Reading an antibody interface, substitution by substitution

The surface this antibody covers is a patch of loop, strand and helix where exposed hydrophobic side chains sit among charged and polar ones. It belongs to a Bacteroidales protein annotated as an MHC class I antigen, possibly a single domain of it.

Target sequence: MEPRYVIILDFCIGVLNIIRLTDEEVKESEQYNDFEEYLSTWENKYGFRLNNCQWMTTENLNVYWYENGQEVSREQF

Starting antibody Fv: VH: QVQLQQSGPGLVKPSGTLSLTCAVSGASVTDANTWSWVRQSPGRGLEWIGGINSGRTTYYSPSLKSRVTMSVDQPKNQFSLHLTSVTAADTAVYYCARQRGYRQYWGQGTLVTVSS VL: DIQLTQSPSSLSVSVGDRVTITCRASQAIFDTLAWYQQKPGKAPKLLLYAADFLESGVPSRFSGSGSGTDFTLTISSLQPEDFATYYCQHVGAKTFFGGGTKVEIK

This is the structural model for those sequences.
């Protein structure tokens, strides 16, 4: 599966990063032994500490917001 | 570039309410940040007062919790501090601050003196 | 809640000296510690964040180390502009500051 989106939860500071990779970045990631090694080069650029993070990649991404078991818009959340 | 501009009176009478406002430009006050207040007095150093994050959680310093209220005014793109029942011990320079990830950005500071 | 204890509270040093300031957290905080420099009449200036990341524009003579509970700020060769008060800060759901370390000219 192509890593088009990477989701990074920095749980030490409560930050969720959602990053869409460019075609160039997807190709660049393939130069590394694994995606985690590639992602570790982004710490300074995005301001996260990978050791403080859980992360995952996906080809498609949708975000849904819920409060009290009911879907709300991002603005209402 | 995000900027923080503080306003509010520099003199408050004892037992009164200290009220300060921080105007945000270059970003929305509803953006994913923590909006906070910090004060500094000559004898106490830096003291965090409280913060409001984008998840709508407000945290206050335990020592000030009974007297402090913070709020966001979205239409004016501002956030505010209210500290009640002030005494001379509340005389300090007050800073508003924006926390973005691991970084903190500070307003210019406002000296508030509590004196009759 | 987290208490940060800085040591020493002050030191008297000469230009060119290696300066070491420590900050101890009352419980483990990973590397969520920042260091600030403050000069009289000014807001604190961020030096390092996440224990050892150098803020843009900060000279490389400043470095940080530590994780968990014990953290260190080092100035490898003190310059005249480095006489100031230094604070550690933990950032989490709540924020806590150390008591400060005043670095003075000998």
């Amino acid at each position: 599966m192509e890593p088009r989106y990477v989701i990074i939860l920095d749980f030490c500071i409560g930050v969720l990063n959602i990053i869409r990779l460019t075609d160039e970045e997807v190709k660049e990631s393939e130069q590394y032994n694994d995606f985690e090694e590639y992602l570790s080069t982004w710490e300074n650029k995005y301001g996260f500490r990978l050791n403080n993070c859980q992360w995952m990649t996906t080809e498609n991404l949708n975000v849904y917001w819920y409060e009290n078991g009911q879907e709300v818009s991002r603005e209402q959340f | 570039q995000v900027q923080l501009q503080q306003s509010g009176p520099g003199l408050v009478k004892p037992s009164g309410t200290l009220s300060l406002t921080c105007a945000v430009s270059g970003a929305s006050v509803t953006d994913a940040n923590t909006w906070s207040w910090v004060r500094q007095s000559p004898g106490r150093g830096l003291e965090w007062i409280g913060g409001i994050n984008s998840g709508r959680t407000t945290y206050y310093s335990p020592s000030l919790k009974s007297r402090v209220t913070m709020s966001v005014d979205q239409p004016k793109n501002q956030f505010s501090l209210h500290l009640t029942s002030v005494t001379a011990a509340d005389t300090a320079v007050y800073y508003c601050a924006r926390q973005r990830g691991y970084r903190q950005y500070w307003g210019q500071g406002t000296l508030v003196t509590v004196s009759s | 809640d987290i208490q940060l204890t800085q040591s020493p509270s002050s030191l008297s040093v000469s230009v060119g000296d290696r300066v070491t300031i420590t900050c101890r957290a009352s419980q483990a905080i990973f590397d969520t510690l920042a260091w600030y420099q403050q000069k009289p009449g000014k807001a604190p200036k961020l030096l390092l964040y996440a224990a050892d990341f150098l803020e843009s524009g900060v000279p490389s003579r400043f470095s940080g180390s530590g994780s968990g509970t014990d953290f260190t700020l080092t100035i490898s060769s003190l310059q005249p502009e480095d006489f100031a008060t230094y604070y550690c800060q933990h950032v989490g759901a709540k924020t806590f500051f150390g008591g400060g370390t005043k670095v003075e000219i000998k």

All structures here are computed, so every binding effect is a prediction rather than a measurement. Numbering runs sequentially along each chain, not by an antibody scheme. Binder residues are marked heavy or light; unmarked residues belong to the target. Each design is built on and compared with the template, the best design so far.

Q: If you try heavy Gly101Ala and Tyr102Leu with light Phe53Leu, what do you anticipate for binding?

A: A predicted decline. In the template's CDR-H3, heavy Gly101 grazes Ile13 and Val15, while heavy Tyr102 hydrogen-bonds to Asp10 and Asn52 and lies against Ile13 and Arg49. Light Phe53, in CDR-L2, rests on Glu43 and Arg49. The variant has no reliable modelled placement. Leucine cannot make tyrosine's hydrogen bonds, but any of these substitutions could contribute.

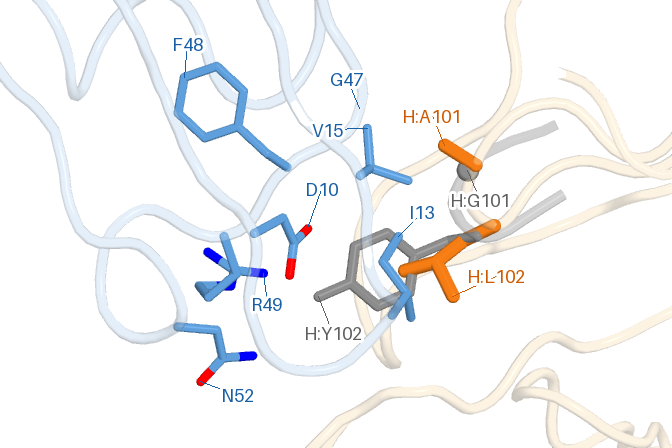
Heavy Tyr102Leu and Gly101Ala near Asp10, Ile13, Val15 and Asn52, with old side chains gray, new ones orange and target residues blue. The close-ups each come from a single predicted structure, whose polar contacts are dashed; a bond that most other predictions lack is treated as absent in the text.

Q: How does heavy Gly101Lys look for binding?

A: Promising: predicted binding improves. Where glycine only brushed the surface, lysine lies along Val15 and Gly47 and hydrogen-bonds to Asn17 and the Tyr46 backbone. Its long chain and terminal amine seem to suit a site with polar partners beyond a nonpolar stretch. This design becomes the template.

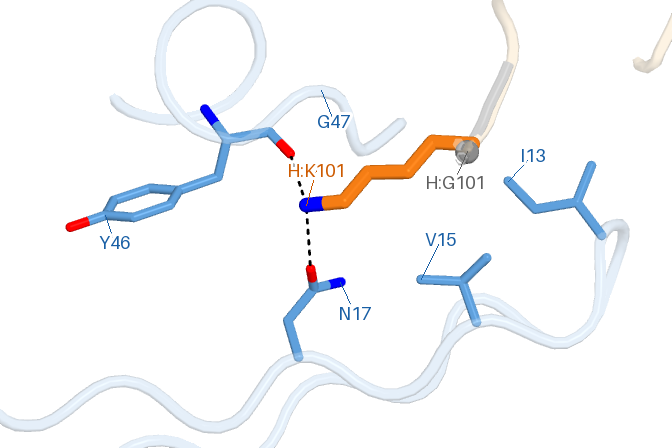
Heavy Gly101Lys with Val15, Asn17, Tyr46 and Gly47.

Q: A quick check on heavy Tyr102Trp: gain, loss or wash?

A: A predicted loss. Tryptophan keeps Ile13 but gives up the hydrogen bonds to Asp10 and Asn52 and the packing against Phe48 and Arg49. Light Phe30 also loses Phe11. A larger ring apparently cannot stand in for tyrosine's hydroxyl and shape.

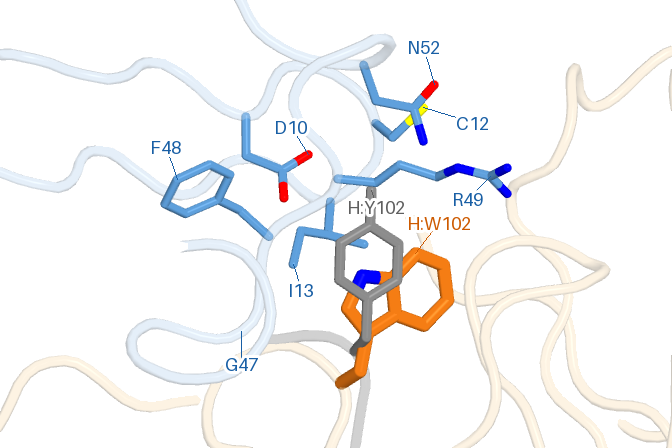
Heavy Tyr102Trp with Asp10, Ile13, Phe48, Arg49 and Asn52.

Q: Is light Asp31Glu likely to gain or lose affinity?

A: Likely neither; predicted affinity holds. This CDR-L1 residue trades a hydrogen bond to Asn52 for packing and a salt bridge with Arg49. The exchange seems even, and the template keeps aspartate.

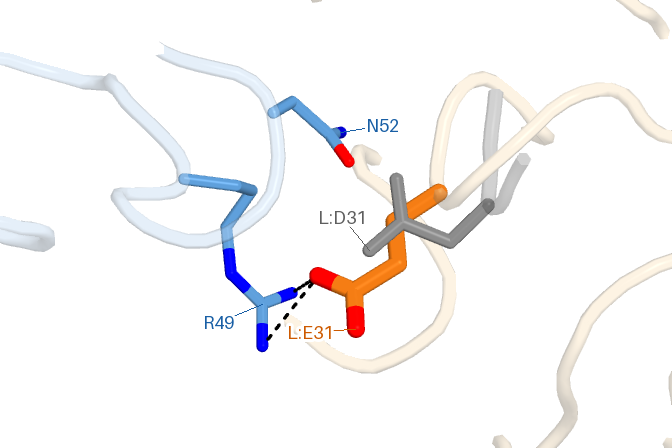
Light Asp31Glu with Arg49 and Asn52.

Q: Does light Phe53Tyr outperform the template?

A: No, predicted binding is on par. Either ring rests against Arg49, and the added hydroxyl finds no steady partner. The substitution is not kept.

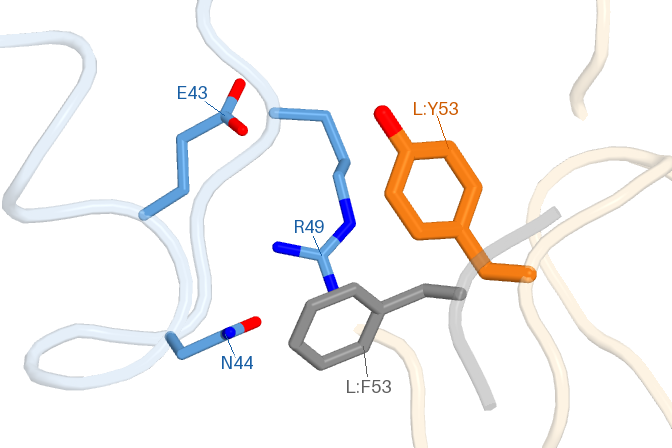
Light Phe53Tyr with Glu43, Asn44 and Arg49.

Q: What would you expect from heavy Lys101Asn and Tyr102Val with light Asp31Glu?

A: A steep predicted decline, with no dependable bound arrangement to inspect. Light Asp31Glu is neutral alone, which points toward the heavy pair. Asparagine lacks the reach lysine uses for Asn17 and Tyr46, and valine has no hydroxyl for Asp10 and Asn52.

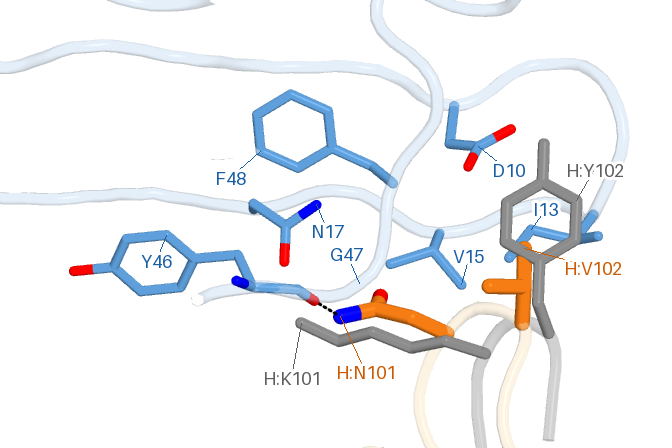
Heavy Tyr102Val and Lys101Asn with Asp10, Ile13, Asn17 and Tyr46.

Q: How do heavy Lys101Gly and Gln104Gly with light Asp31Tyr look?

A: Poor; modelled binding deteriorates. Glycine at heavy 101 surrenders lysine's hydrogen bonds, while heavy 104 has no steady contact before or after. Light Tyr31 leans on Arg49 instead of bonding to Asn52, and light Phe30 loses Phe11 and Cys12. Undoing the helpful lysine probably accounts for part of the decline.

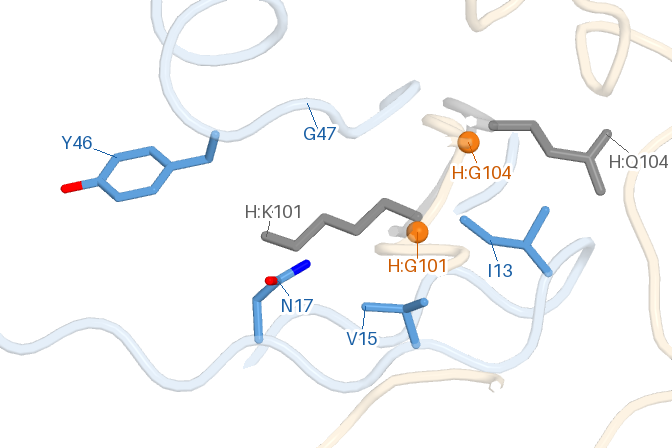
Heavy Lys101Gly and Gln104Gly, shown with Val15, Asn17, Tyr46 and Gly47.

Q: Heavy Arg56Gly and Lys101Asp with light Phe53Ala: gain, loss or wash?

A: A loss, as modelled. In CDR-H2, heavy Arg56 has a salt bridge to Glu67 and a hydrogen bond to the Gln76 backbone; glycine has neither. Heavy Asp101 retains only Gly47, and light Ala53 scarcely reaches Arg49. These costs cannot be separated here.

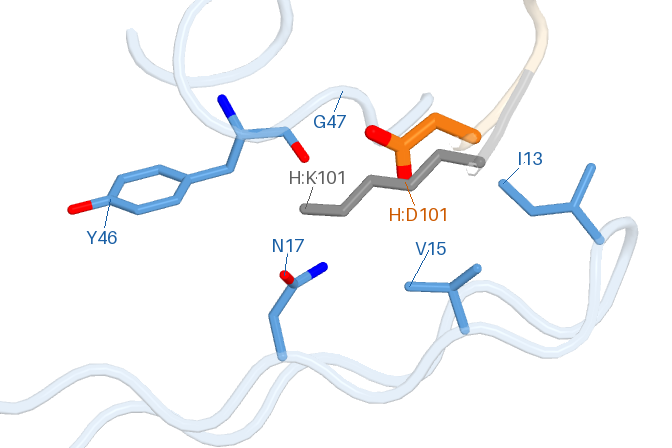
Heavy Lys101Asp with Val15, Asn17, Tyr46 and Gly47.

Q: Would light Phe30Arg gain or lose affinity?

A: Probably neither, by prediction. Arginine preserves this CDR-L1 position's packing on Phe11 and Cys12 and adds hydrogen bonds to Asn52 and the Asn51 backbone. Those bonds may only repay the cost of displacing water. Phenylalanine stays.

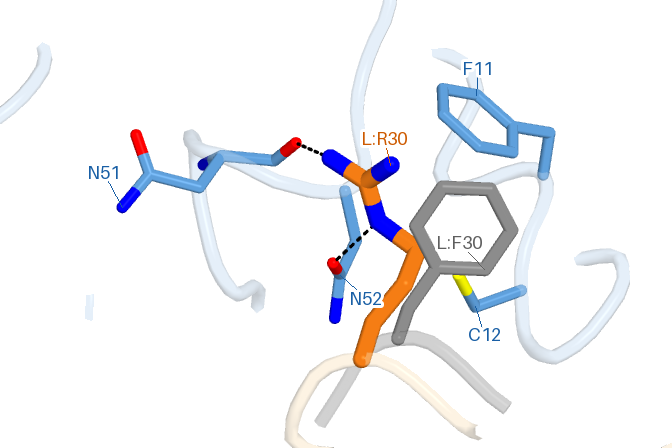
Light Phe30Arg with Phe11, Cys12, Asn51 and Asn52.

Q: Is it fair to say that light Thr95Lys beats the template?

A: No, the two are level in predicted binding. Neither side chain at this CDR-L3 position makes lasting contact with the target, and threonine stays.

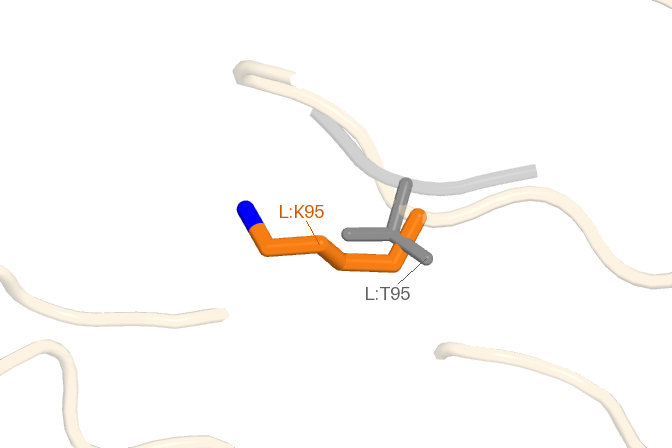
Light Thr95Lys, with no target residue close enough to draw.

Q: If you try heavy Arg56Pro with light Ala50Asn and Phe53Ala, what do you anticipate?

A: A predicted improvement. Heavy Pro56 gives up Glu67 and Gln76 and sits against Phe77. In CDR-L2, light Asn50 keeps alanine's packing on Arg49 and gains a backbone hydrogen bond to it, while light Ala53 has only a glancing contact there. Heavy Lys101 loses Val15, and heavy Tyr102 loses Phe48 and Arg49.

Proline may stiffen its loop while offering Phe77 a nonpolar face, but the contacts do not clearly explain the gain, and no substitution can claim it alone. All three enter the template.

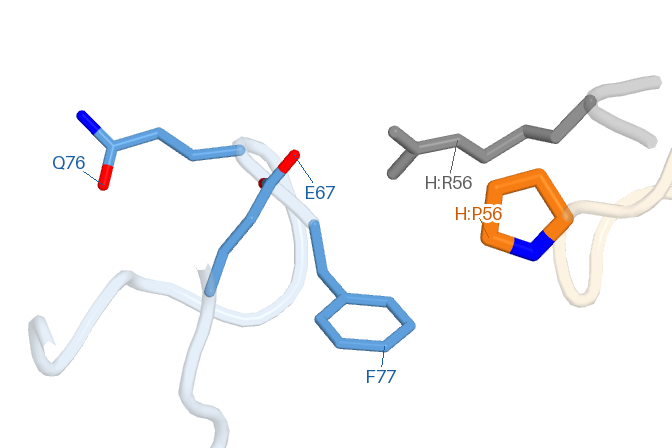
Heavy Arg56Pro with Glu67, Gln76 and Phe77.

Q: How do light Phe30Trp, Asn50Glu and Val91Met look together?

A: Very poor; predicted binding falls sharply. Light Trp30 still covers Phe11 and Cys12, and light Glu50 adds a salt bridge to its existing Arg49 contacts. In CDR-L3, light Met91 skims Ile13, where valine also skimmed Cys12. Heavy Lys101 regains Val15. These contacts do not explain the fall, though crowding by larger side chains is possible.

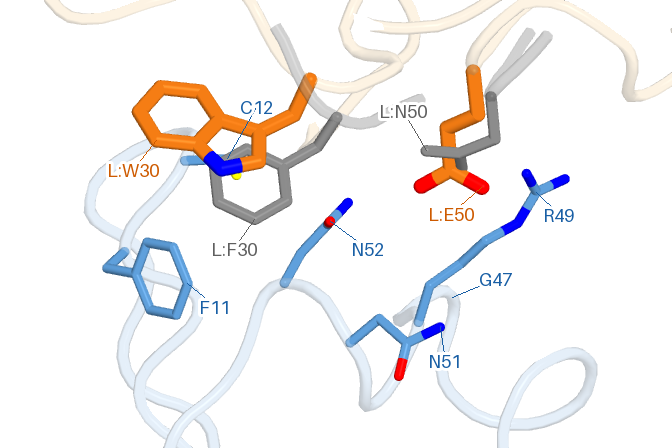
Light Phe30Trp and Asn50Glu with Phe11, Cys12 and Arg49.

Q: Heavy Tyr102Leu by itself: gain, loss or wash?

A: A large predicted loss. Leucine holds Ile13 but loses Asp10 and Asn52. Light Asn50 also drops its backbone bond to Arg49, although heavy Lys101 recovers Val15. Together with the tryptophan result, this suggests that hydrophobic packing is not enough at heavy 102.

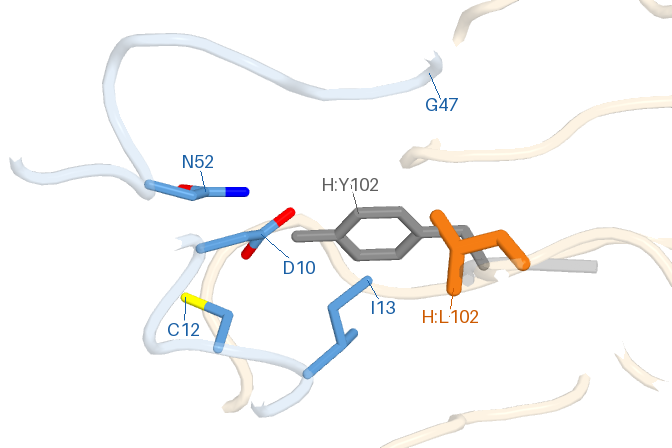
Heavy Tyr102Leu with Asp10, Ile13 and Asn52.

Q: Is heavy Lys101Trp with light Asp31Tyr and Asn50Tyr likely to gain or lose affinity?

A: Likely to lose a great deal, and the model settles on no trustworthy placement. Bulky rings replace heavy Lys101, which bonds to Asn17 and Tyr46, light Asp31, which here engages both Arg49 and Asn52, and light Asn50, also on Arg49. Lost polar partners and crowding are both plausible causes.

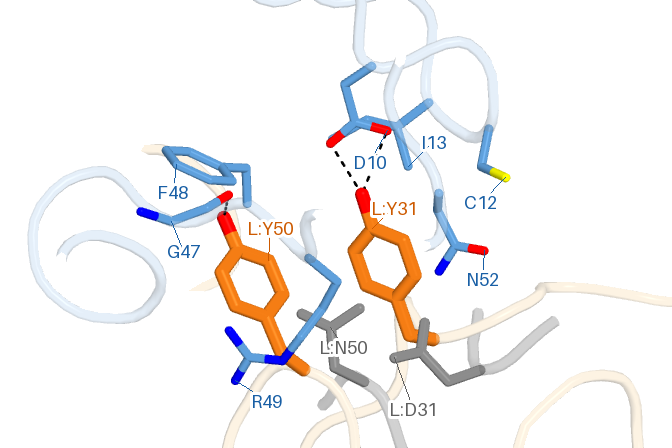
Light Asn50Tyr and Asp31Tyr with Asp10, Arg49 and Asn52.

Q: Does light Phe30Arg outperform the current template?

A: No, predicted binding is again comparable. Arginine keeps Phe11 and bonds to the Asn51 backbone but loses Cys12, apparently an even trade. Phenylalanine remains.

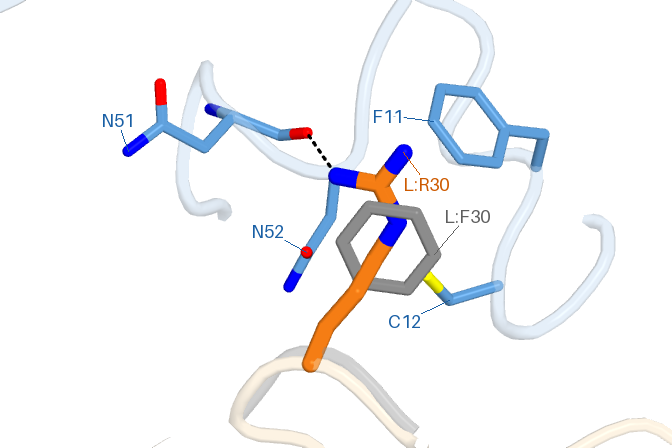
Light Phe30Arg with Phe11, Cys12, Asn51 and Asn52.

Q: What would you expect from light Lys94Ile?

A: Essentially no predicted change. Neither lysine nor isoleucine at this CDR-L3 position steadily touches the target, so the template stands.

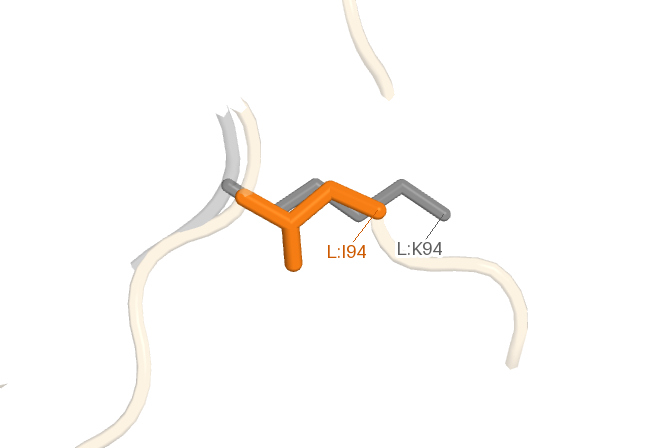
Light Lys94Ile, with no target residue near enough to show.

The best design carries heavy Arg56Pro and Gly101Lys with light Ala50Asn and Phe53Ala. It is predicted to bind far better than the start, with moderate confidence in the modelled interface.

Final sequence: VH: QVQLQQSGPGLVKPSGTLSLTCAVSGASVTDANTWSWVRQSPGRGLEWIGGINSGPTTYYSPSLKSRVTMSVDQPKNQFSLHLTSVTAADTAVYYCARQRKYRQYWGQGTLVTVSS VL: DIQLTQSPSSLSVSVGDRVTITCRASQAIFDTLAWYQQKPGKAPKLLLYNADALESGVPSRFSGSGSGTDFTLTISSLQPEDFATYYCQHVGAKTFFGGGTKVEIK

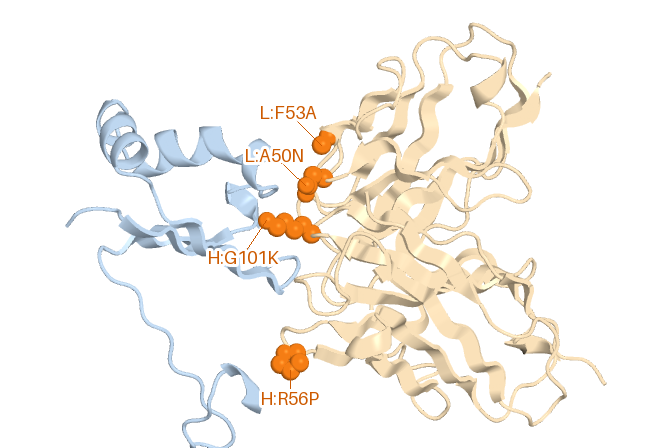
The whole final complex, with the target pale blue, the binder pale orange and side chains that differ from the start as orange spheres.

Against this target, the predictions favor tyrosine at heavy 102, bonding to Asp10 and Asn52 while covering Ile13, and lysine at heavy 101, reaching Asn17 and the Tyr46 backbone. They favor acidic side chains around Arg49: light Asp52, which is never varied, and aspartate or glutamate at light 31. Light 30 accepts phenylalanine or arginine against Phe11, beside light Thr32 on Cys12. Heavy Pro56 on Phe77 and light Asn50 and Ala53 near Arg49 are supported only as a set.

The predictions argue against replacing heavy Tyr102 or Lys101, and against installing several bulky side chains at once around Cys12 and Arg49. The substitutions tried at light 94 and 95, off the interface, offer nothing, and an extra salt bridge or hydrogen bond is no guarantee of better predicted binding.